Client: My target is a thioesterase from a Chloroflexota bacterium: MPDLTDKIQQGLKHEREWTVADCMLYSPGGDPSRATLSSPSMINELETTAMLGLDHLLPNDGFTVGFHVDIKHVAPAPPGARMKTTAELIEVSGTRFRFHVEAHDLDSGKLIGIGTHRRAAIFP

The starting nanobody is: QVQLQESGGGLVQAGGSLRLSCATSTHLDSIQFVAWFRQAPGKEREFVAVLEIVPGGTDYANSVKNRFTISRDNAKNTVYLQMNSLKPEDTAVYYCAAGDNLFGVFNPRRYSNWGQGTQVTVSS

In silico complex, binder last:
């Protein structure tokens, strides 16, 4: 098992800014006027933020796979909302990583999603 | 294959601003990622910023965060890097690159499609 670098420690943060795109929407009852960011799309952006937080930091061209998602979608985000997702590494256990993740409306700071996400390193 | 052309470099005093342009030969929606890298004399190319065209996801190197902003203009097929609060350590040749793989997006070795570069010089 390769040694992790000192750059992969508790407190490591990554964040992304993005905009709610049409392909990310869910329309309850098929009603476009109610379209809002879907939970799966929000979760995908949170996982991506965590994955990229380790990009190019793992030894031996290692990468990670997600294996645990515990995320609450606590408010809607409308089409075109500007978003900020953050991932903070809160635990490293061998080659497994636990992140605290949050999604916010970038302009207002409103909390949209929050929770934890776990990833495991794979070495080719 | 998409062709890339950087422009907008120059000489600027510390604290000043510049906007770099990366014109693409194809519509931006046919490109997955456009990234900026920079190379100072005697150093390797280092990641600066990346734009994921859909959903507009952005990622920044820590050294430029809150000072640089990546954006785009679809009508002009152009990606921009707005550089504010410039410092002498920002002096480098800046390159744009196009990519199609989220894995290793911060790694210059994962890109094979580069512009020719534009010089930015920040005097103290």
């Amino acid at each position: 098992m390769p040694d992790l670098t000192d750059k992969i420690q508790q407190g490591l943060k990554h964040e992304r800014e993005w905009t709610v795109a049409d392909c990310m929407l869910y329309s309850p009852g098929g009603d476009p006027s109610r379209a809002t960011l879907s939970s799966p799309s929000m979760i995908n952006e949170l996982e991506t933020t965590a994955m990229l937080g380790l990009d190019h930091l793992l030894p031996n061209d290692g990468f990670t796979v997600g294996f645990h998602v515990d995320i609450k979608h606590v408010a809607p985000a409308p089409p075109g909302a500007r978003m900020k997702t953050t991932a903070e590494l809160i635990e490293v256990s061998g080659t497994r990583f636990r992140f605290h993740v949050e999604a916010h409306d970038l302009d207002s700071g409103k909390l949209i999603g929050i929770g934890t996400h776990r990833r495991a390193a794979i070495f080719p | 294959q998409v062709q890339l052309q950087e422009s907008g470099g120059g000489l600027v005093q510390a604290g000043g601003s510049l906007r770099l342009s990366c014109a693409t030969s194809t519509h931006l929606d046919s490109i997955q990622f456009v990234a900026w890298f920079r190379q100072a004399p005697g150093k390797e190319r280092e990641f600066v910023a990346v734009l994921e065209i859909v959903p507009g996801g952005t990622d920044y190197a820590n050294s430029v965060k809150n000072r640089f902003t990546i954006s785009r203009d679809n009508a002009k097929n152009t990606v921009y890097l707005q550089m504010n609060s410039l410092k002498p350590e920002d002096t480098a040749v800046y390159y744009c690159a196009a990519g199609d793989n989220l894995f290793g997006v911060f790694n210059p070795r994962r890109y094979s499609n580069w512009g020719q570069g534009t010089q930015v010089t920040v005097s103290s």

Where do they meet?

Consultant: Numbering each chain sequentially, the binder's CDR2 lies along target strand residues H14 to T19, while CDR3 covers a helical patch around target L52 and H56. All structures and binding effects here are computed, not measured.

Client: Binder V54, in CDR2, grazes target A21 and C23. What is the net effect of V54M?

Consultant: A large predicted loss. The mutant has no reliable pose; perhaps the longer methionine lacks room.

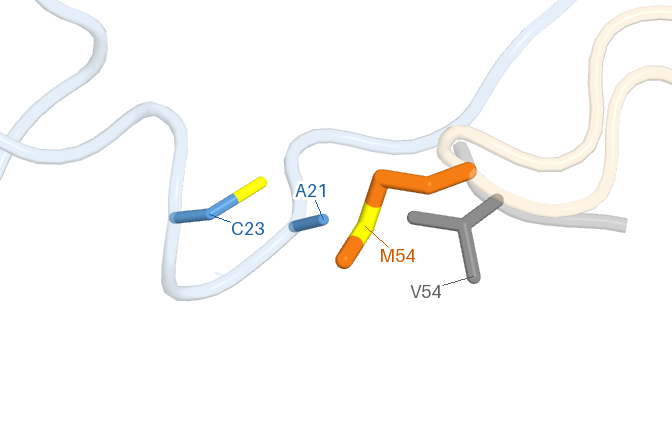
V54M beside target A21 and C23, with the old side chain gray, the new one orange and target residues blue. In every panel, a dashed line is a polar contact in that particular model; the text goes by what most predictions agree on, which may be fewer bonds.

Client: Binder G57 skims target R16, E17 and W18, binder F103 rests on target F63, and binder R109 has no steady partner. Is G57V/F103Y/R109Y likely to strengthen binding?

Consultant: No, it is predicted to weaken it greatly. No convincing complex emerges, and I cannot single out one mutation.

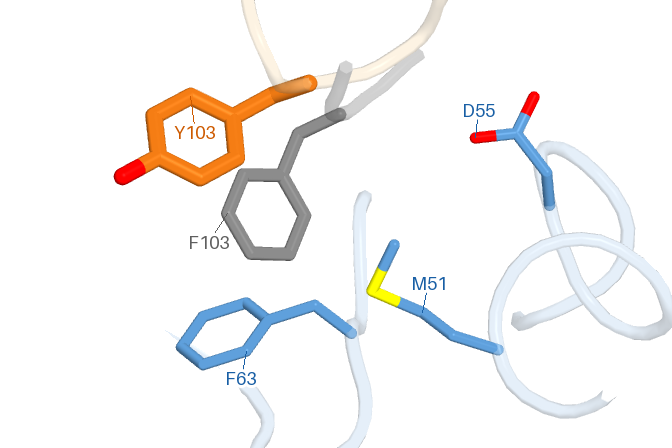
F103Y laid onto the parent's pose, with target M51, D55 and F63.

Client: Binder P55 sits against target W18 and M24 and shares a backbone hydrogen bond with target T19. Is P55A/G57A, which also replaces that lightly touching glycine, stronger than the parent sequence?

Consultant: No, about equivalent in the predictions. Binder A55 only brushes target T19, and binder A57 stays peripheral. Binder P108 gains contact with target H56, and binder E52 eases away from like-charged target E45, possibly offsetting the losses.

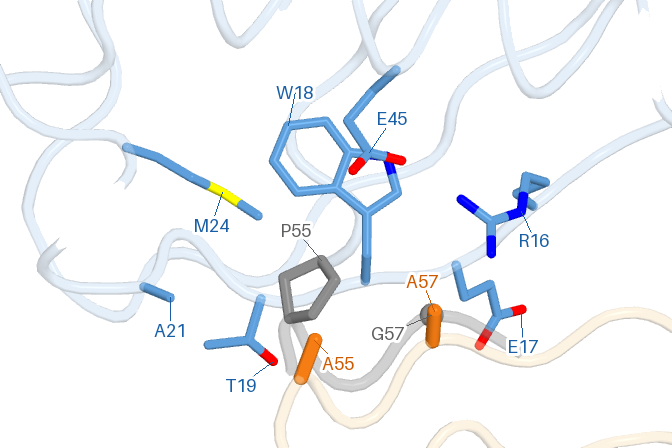
P55A/G57A with target R16, E17, W18, T19 and M24.

Client: Binder G104 hydrogen-bonds through its backbone to target D55, and binder N107 leans on target H56. Changing both along with G57, does G57S/G104S/N107V push affinity up or down?

Consultant: Sharply down, by prediction, with no dependable pose. Glycine permits unusual backbone turns, so replacing it may strain a loop, though the mutations cannot be separated.

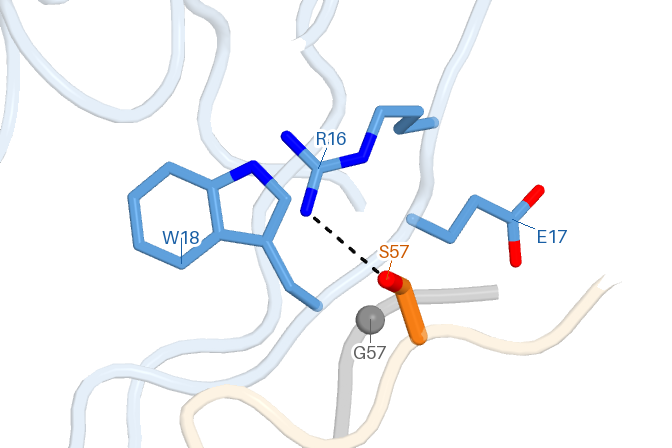
G57S with target R16, E17 and W18.

Client: Binder D59 contacts target H14 and R16, with a hydrogen bond and a salt bridge respectively. What is the net effect of replacing it and those same glycines in G57I/D59G/G104K?

Consultant: A large computed loss, leaving the pose uncertain. Removing the carboxylate and crowding the glycine sites could each contribute.

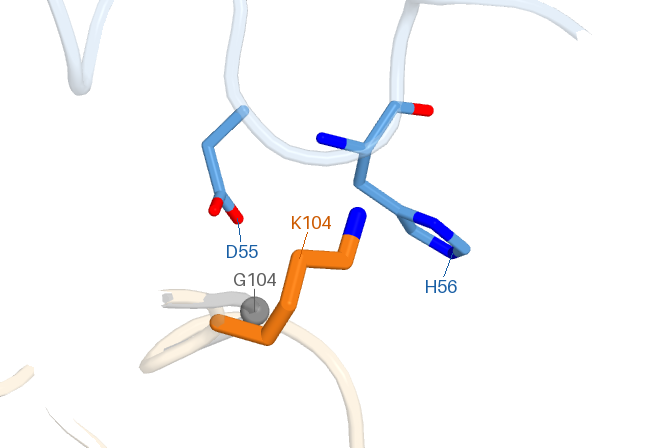
G104K laid onto the parent's pose, with target D55 and H56.

Client: Binder G56 lightly touches target E17 and W18, next to the proline on target W18 and M24. Is P55A/G56D likely to strengthen binding?

Consultant: Yes, that is the prediction, and this becomes the parent sequence. Binder A55 keeps the backbone bond to target T19, binder D56 adds a backbone hydrogen bond to target R82, and binder P108 meets target H56. An acid near arginine may help, but neither mutation is isolated here.

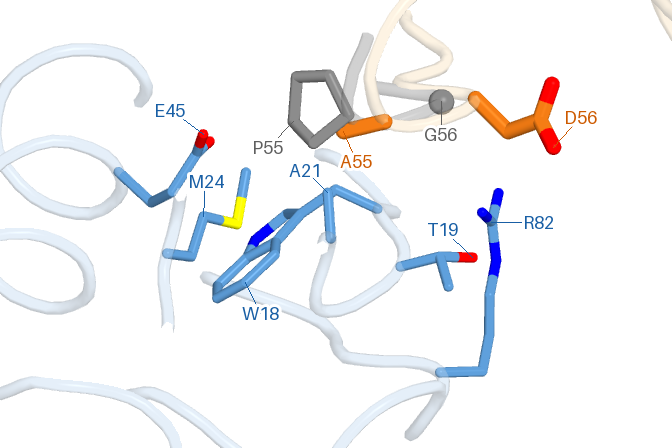
P55A/G56D with target W18, T19, M24 and R82.

Client: Binder Y111, in CDR3, has no lasting target contact. Is the Y111I mutant a stronger binder?

Consultant: No, it is modelled as far weaker. I111 makes no steady contact either. Binder F106 gains target H56, but framework K65 loses its salt bridge to target E15, and binder L102 leaves target T48. The tyrosine may support this parent's loop shape.

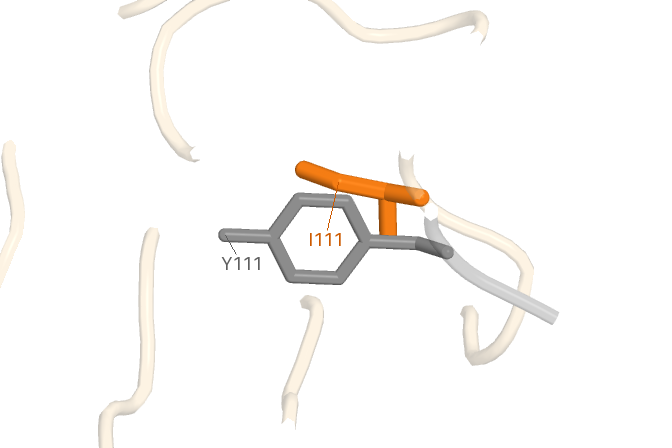
Y111I, with no target residue close enough to draw.

Client: Binder G57 still only skims target R16, E17 and W18. Does G57A alone move affinity up or down?

Consultant: Up, the predictions say, so it joins the parent sequence. Binder A57 now packs against target W18. A methyl group seems to suit that aromatic surface, although it brings no net gain in the earlier P55A/G57A mutant.

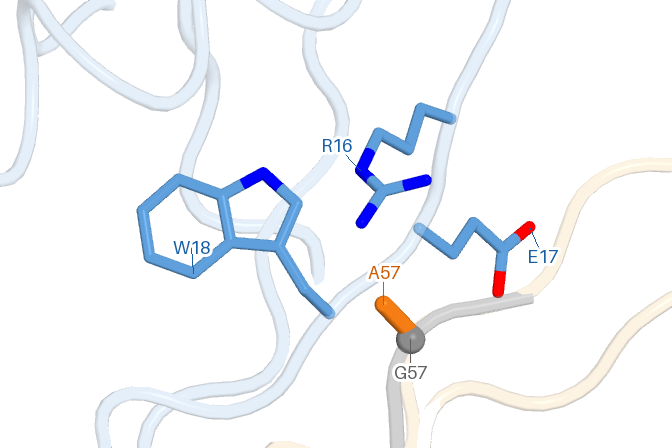
G57A with target R16, E17 and W18.

Client: Binder A55 bonds to the backbone of target T19, and binder D59 holds target H14 and R16. What is the net effect of A55T/D59F?

Consultant: A large predicted loss. Binder T55 keeps its bond and reaches target M24, while binder F59 lies against target H14, L52, G53 and H56. The pose shifts, and CDR2 loses links to target E17, W18 and R82. The added packing probably cannot repay those and the lost salt bridge.

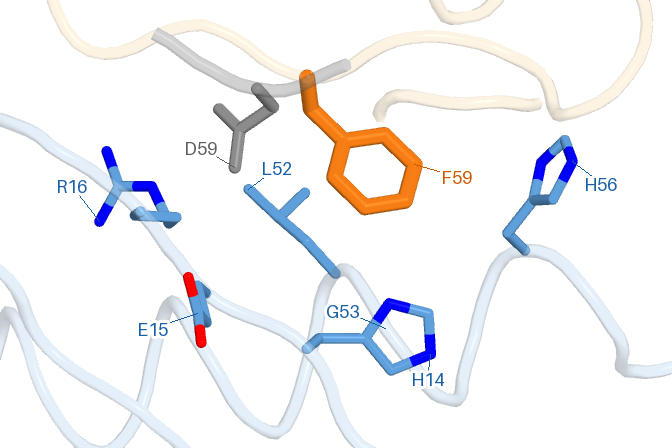
D59F with target H14, R16, L52, G53 and H56.

Client: Binder D56 bonds to target R82, binder F103 now rests on target M51, and binder N107 on target H56. Is D56E/F103Y/N107S likely to strengthen binding?

Consultant: No, expect much weaker binding. Binder E56 retains the backbone bond and binder Y103 touches target M51 and F63, but binder S107 has no steady partner. Binder F106 also trades its hold on target D55 for contact with target H56, so a disturbed CDR3 is a plausible cause.

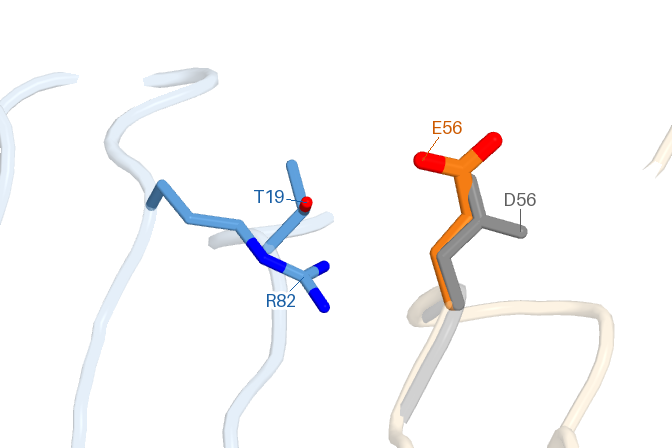
D56E with target T19 and R82.

Client: Is F103Y alone, changing just the ring on target M51, stronger than the parent sequence?

Consultant: No, it is predicted to be equivalent, so F103 stays. Binder Y103 contacts target F63 and hydrogen-bonds to the backbone of target D61, perhaps just repaying the cost of taking its hydroxyl out of water. The preceding loss therefore probably involves D56E or N107S.

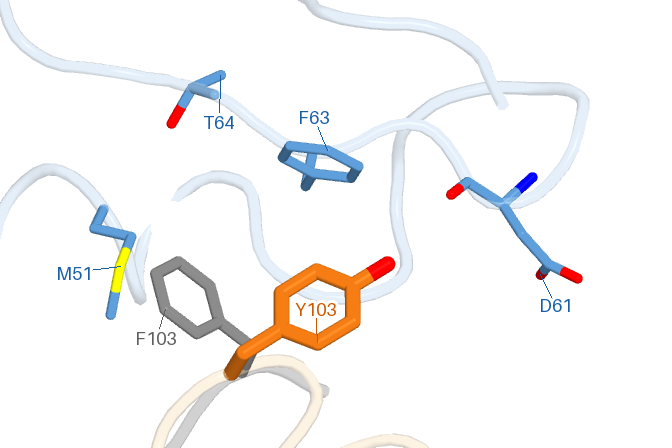
F103Y with target M51, D61, F63 and T64.

Client: Binder A57 sits on target W18, binder L102 on target T48, M51 and L52, and binder P108 now just grazes target H56. Does A57L/L102R/P108Y push affinity up or down?

Consultant: Far down, as modelled, without a credible pose. All three side chains grow, and one brings charge to a largely nonpolar patch, so crowding or buried charge may be responsible.

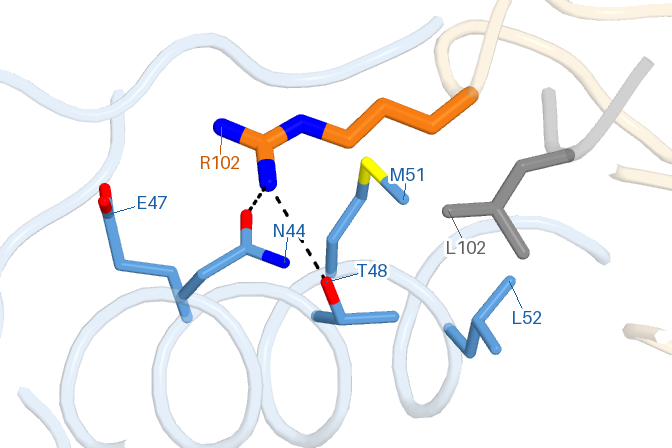
L102R with target N44, E47, T48, M51 and L52.

Client: Binder E52 forms a salt bridge with target R16. Binder F106 contacts target H14, L52 and D55, with a backbone bond to the last, while binder Y111 has no steady partner. What is the net effect of E52D/F106H/Y111I?

Consultant: A predicted gain, and all three enter the parent sequence. Binder D52 keeps the bridge, though near target E45; binder H106 lies on target L52 and H56; binder I111 remains unengaged. Binder N107 and R110 gain hydrogen bonds to target D61, while binder T58 and D59 lose theirs to target E17 and H14. CDR3 may settle more favorably. Since Y111I alone is damaging, its companions probably offset or alter its effect.

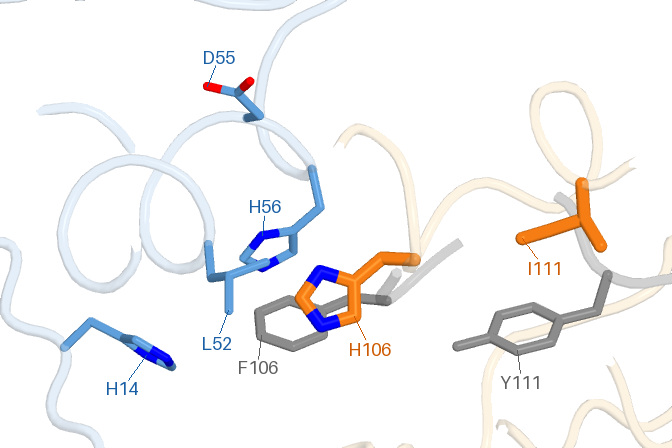
F106H/Y111I with target H14, L52, D55 and H56.

Client: Binder A55 still has its backbone bond to target T19. Is restoring proline with A55P likely to strengthen binding?

Consultant: No, the prediction is weaker binding. Binder P55 keeps the bond and adds contact with target M24, so the contacts do not explain it. Proline's rigidity may suit this loop less well.

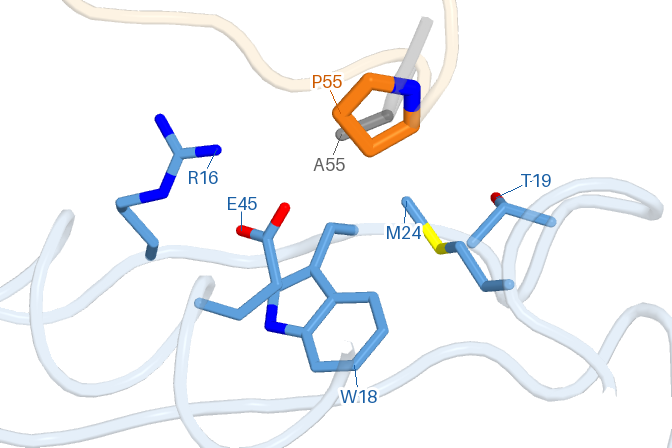
A55P with target R16, W18, T19, M24 and E45.

Client: Binder L102 now only brushes target R16, T48, M51 and L52. Is the L102R mutant a stronger binder?

Consultant: No, it is computed to be much weaker. Binder R102 forms a salt bridge with target E45 but approaches positively charged target R16. Some CDR2 bonds return, yet binder F103 leaves target F63 and binder N107 loses target D61. Repulsion and a displaced CDR3 probably outweigh the gains.

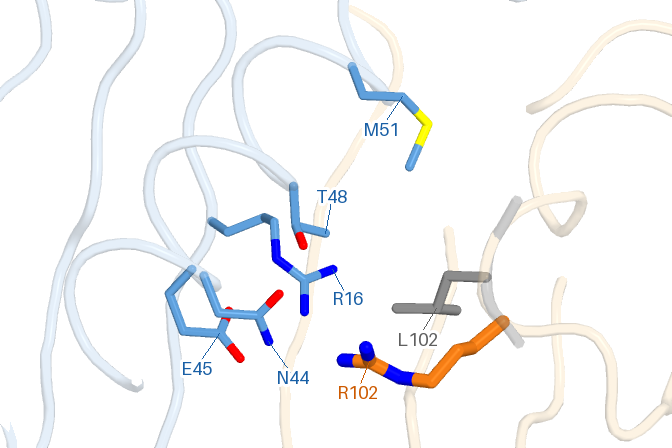
L102R with target R16, N44, E45, T48 and M51.

Client: Binder D52 pairs with target R16 but lies near like-charged target E45. Does D52A push affinity up or down?

Consultant: Steeply down, by prediction. Binder A52 hardly reaches target R16. Binder D59 regains its bonds to target H14 and R16, apparently without compensating. The bridge from position 52 seems worth the nearby repulsion.

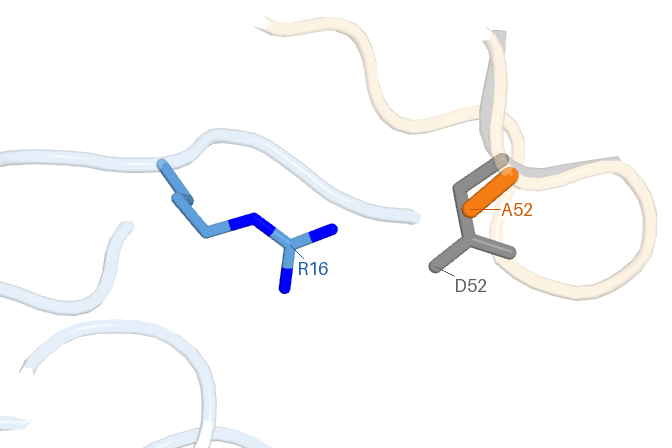
D52A with target R16.

Client: Which sequence comes out best overall?

Consultant: The one carrying E52D/P55A/G56D/G57A/F106H/Y111I, with a confidently modelled interface and far better predicted binding than the start: QVQLQESGGGLVQAGGSLRLSCATSTHLDSIQFVAWFRQAPGKEREFVAVLDIVADATDYANSVKNRFTISRDNAKNTVYLQMNSLKPEDTAVYYCAAGDNLFGVHNPRRISNWGQGTQVTVSS

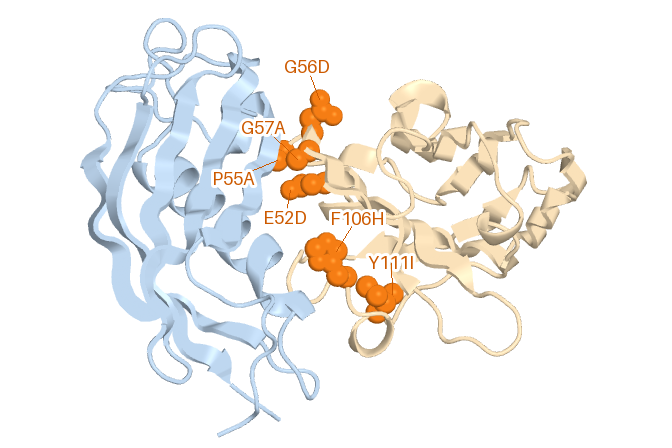
The final complex, with the target pale blue, the binder pale orange and side chains that differ from the start as orange spheres.

Client: What does this target want from a binder?

Consultant: In CDR2, the predictions favor an acid at binder position 52 facing target R16, alanine at 55 with its backbone bonded to target T19, and alanine at 57 against target W18. Binder D56 accompanies a gain, though its own share is unclear.

In CDR3, they favor an aromatic ring at binder position 103 near target F63, with phenylalanine and tyrosine comparable. The best model also places binder H106 on target L52 and H56, and surrounds target D61 with hydrogen bonds from binder N107 and R110 and a salt bridge from binder R109. No single mutation isolates those roles.

The predictions argue against removing the binder's acid at 52, restoring proline at 55 or putting arginine at 102. Residues larger than alanine at 57, and replacements for D59 or G104, also look risky, though only from combined mutants. An added contact is not enough: several mutants gain one and still fare worse.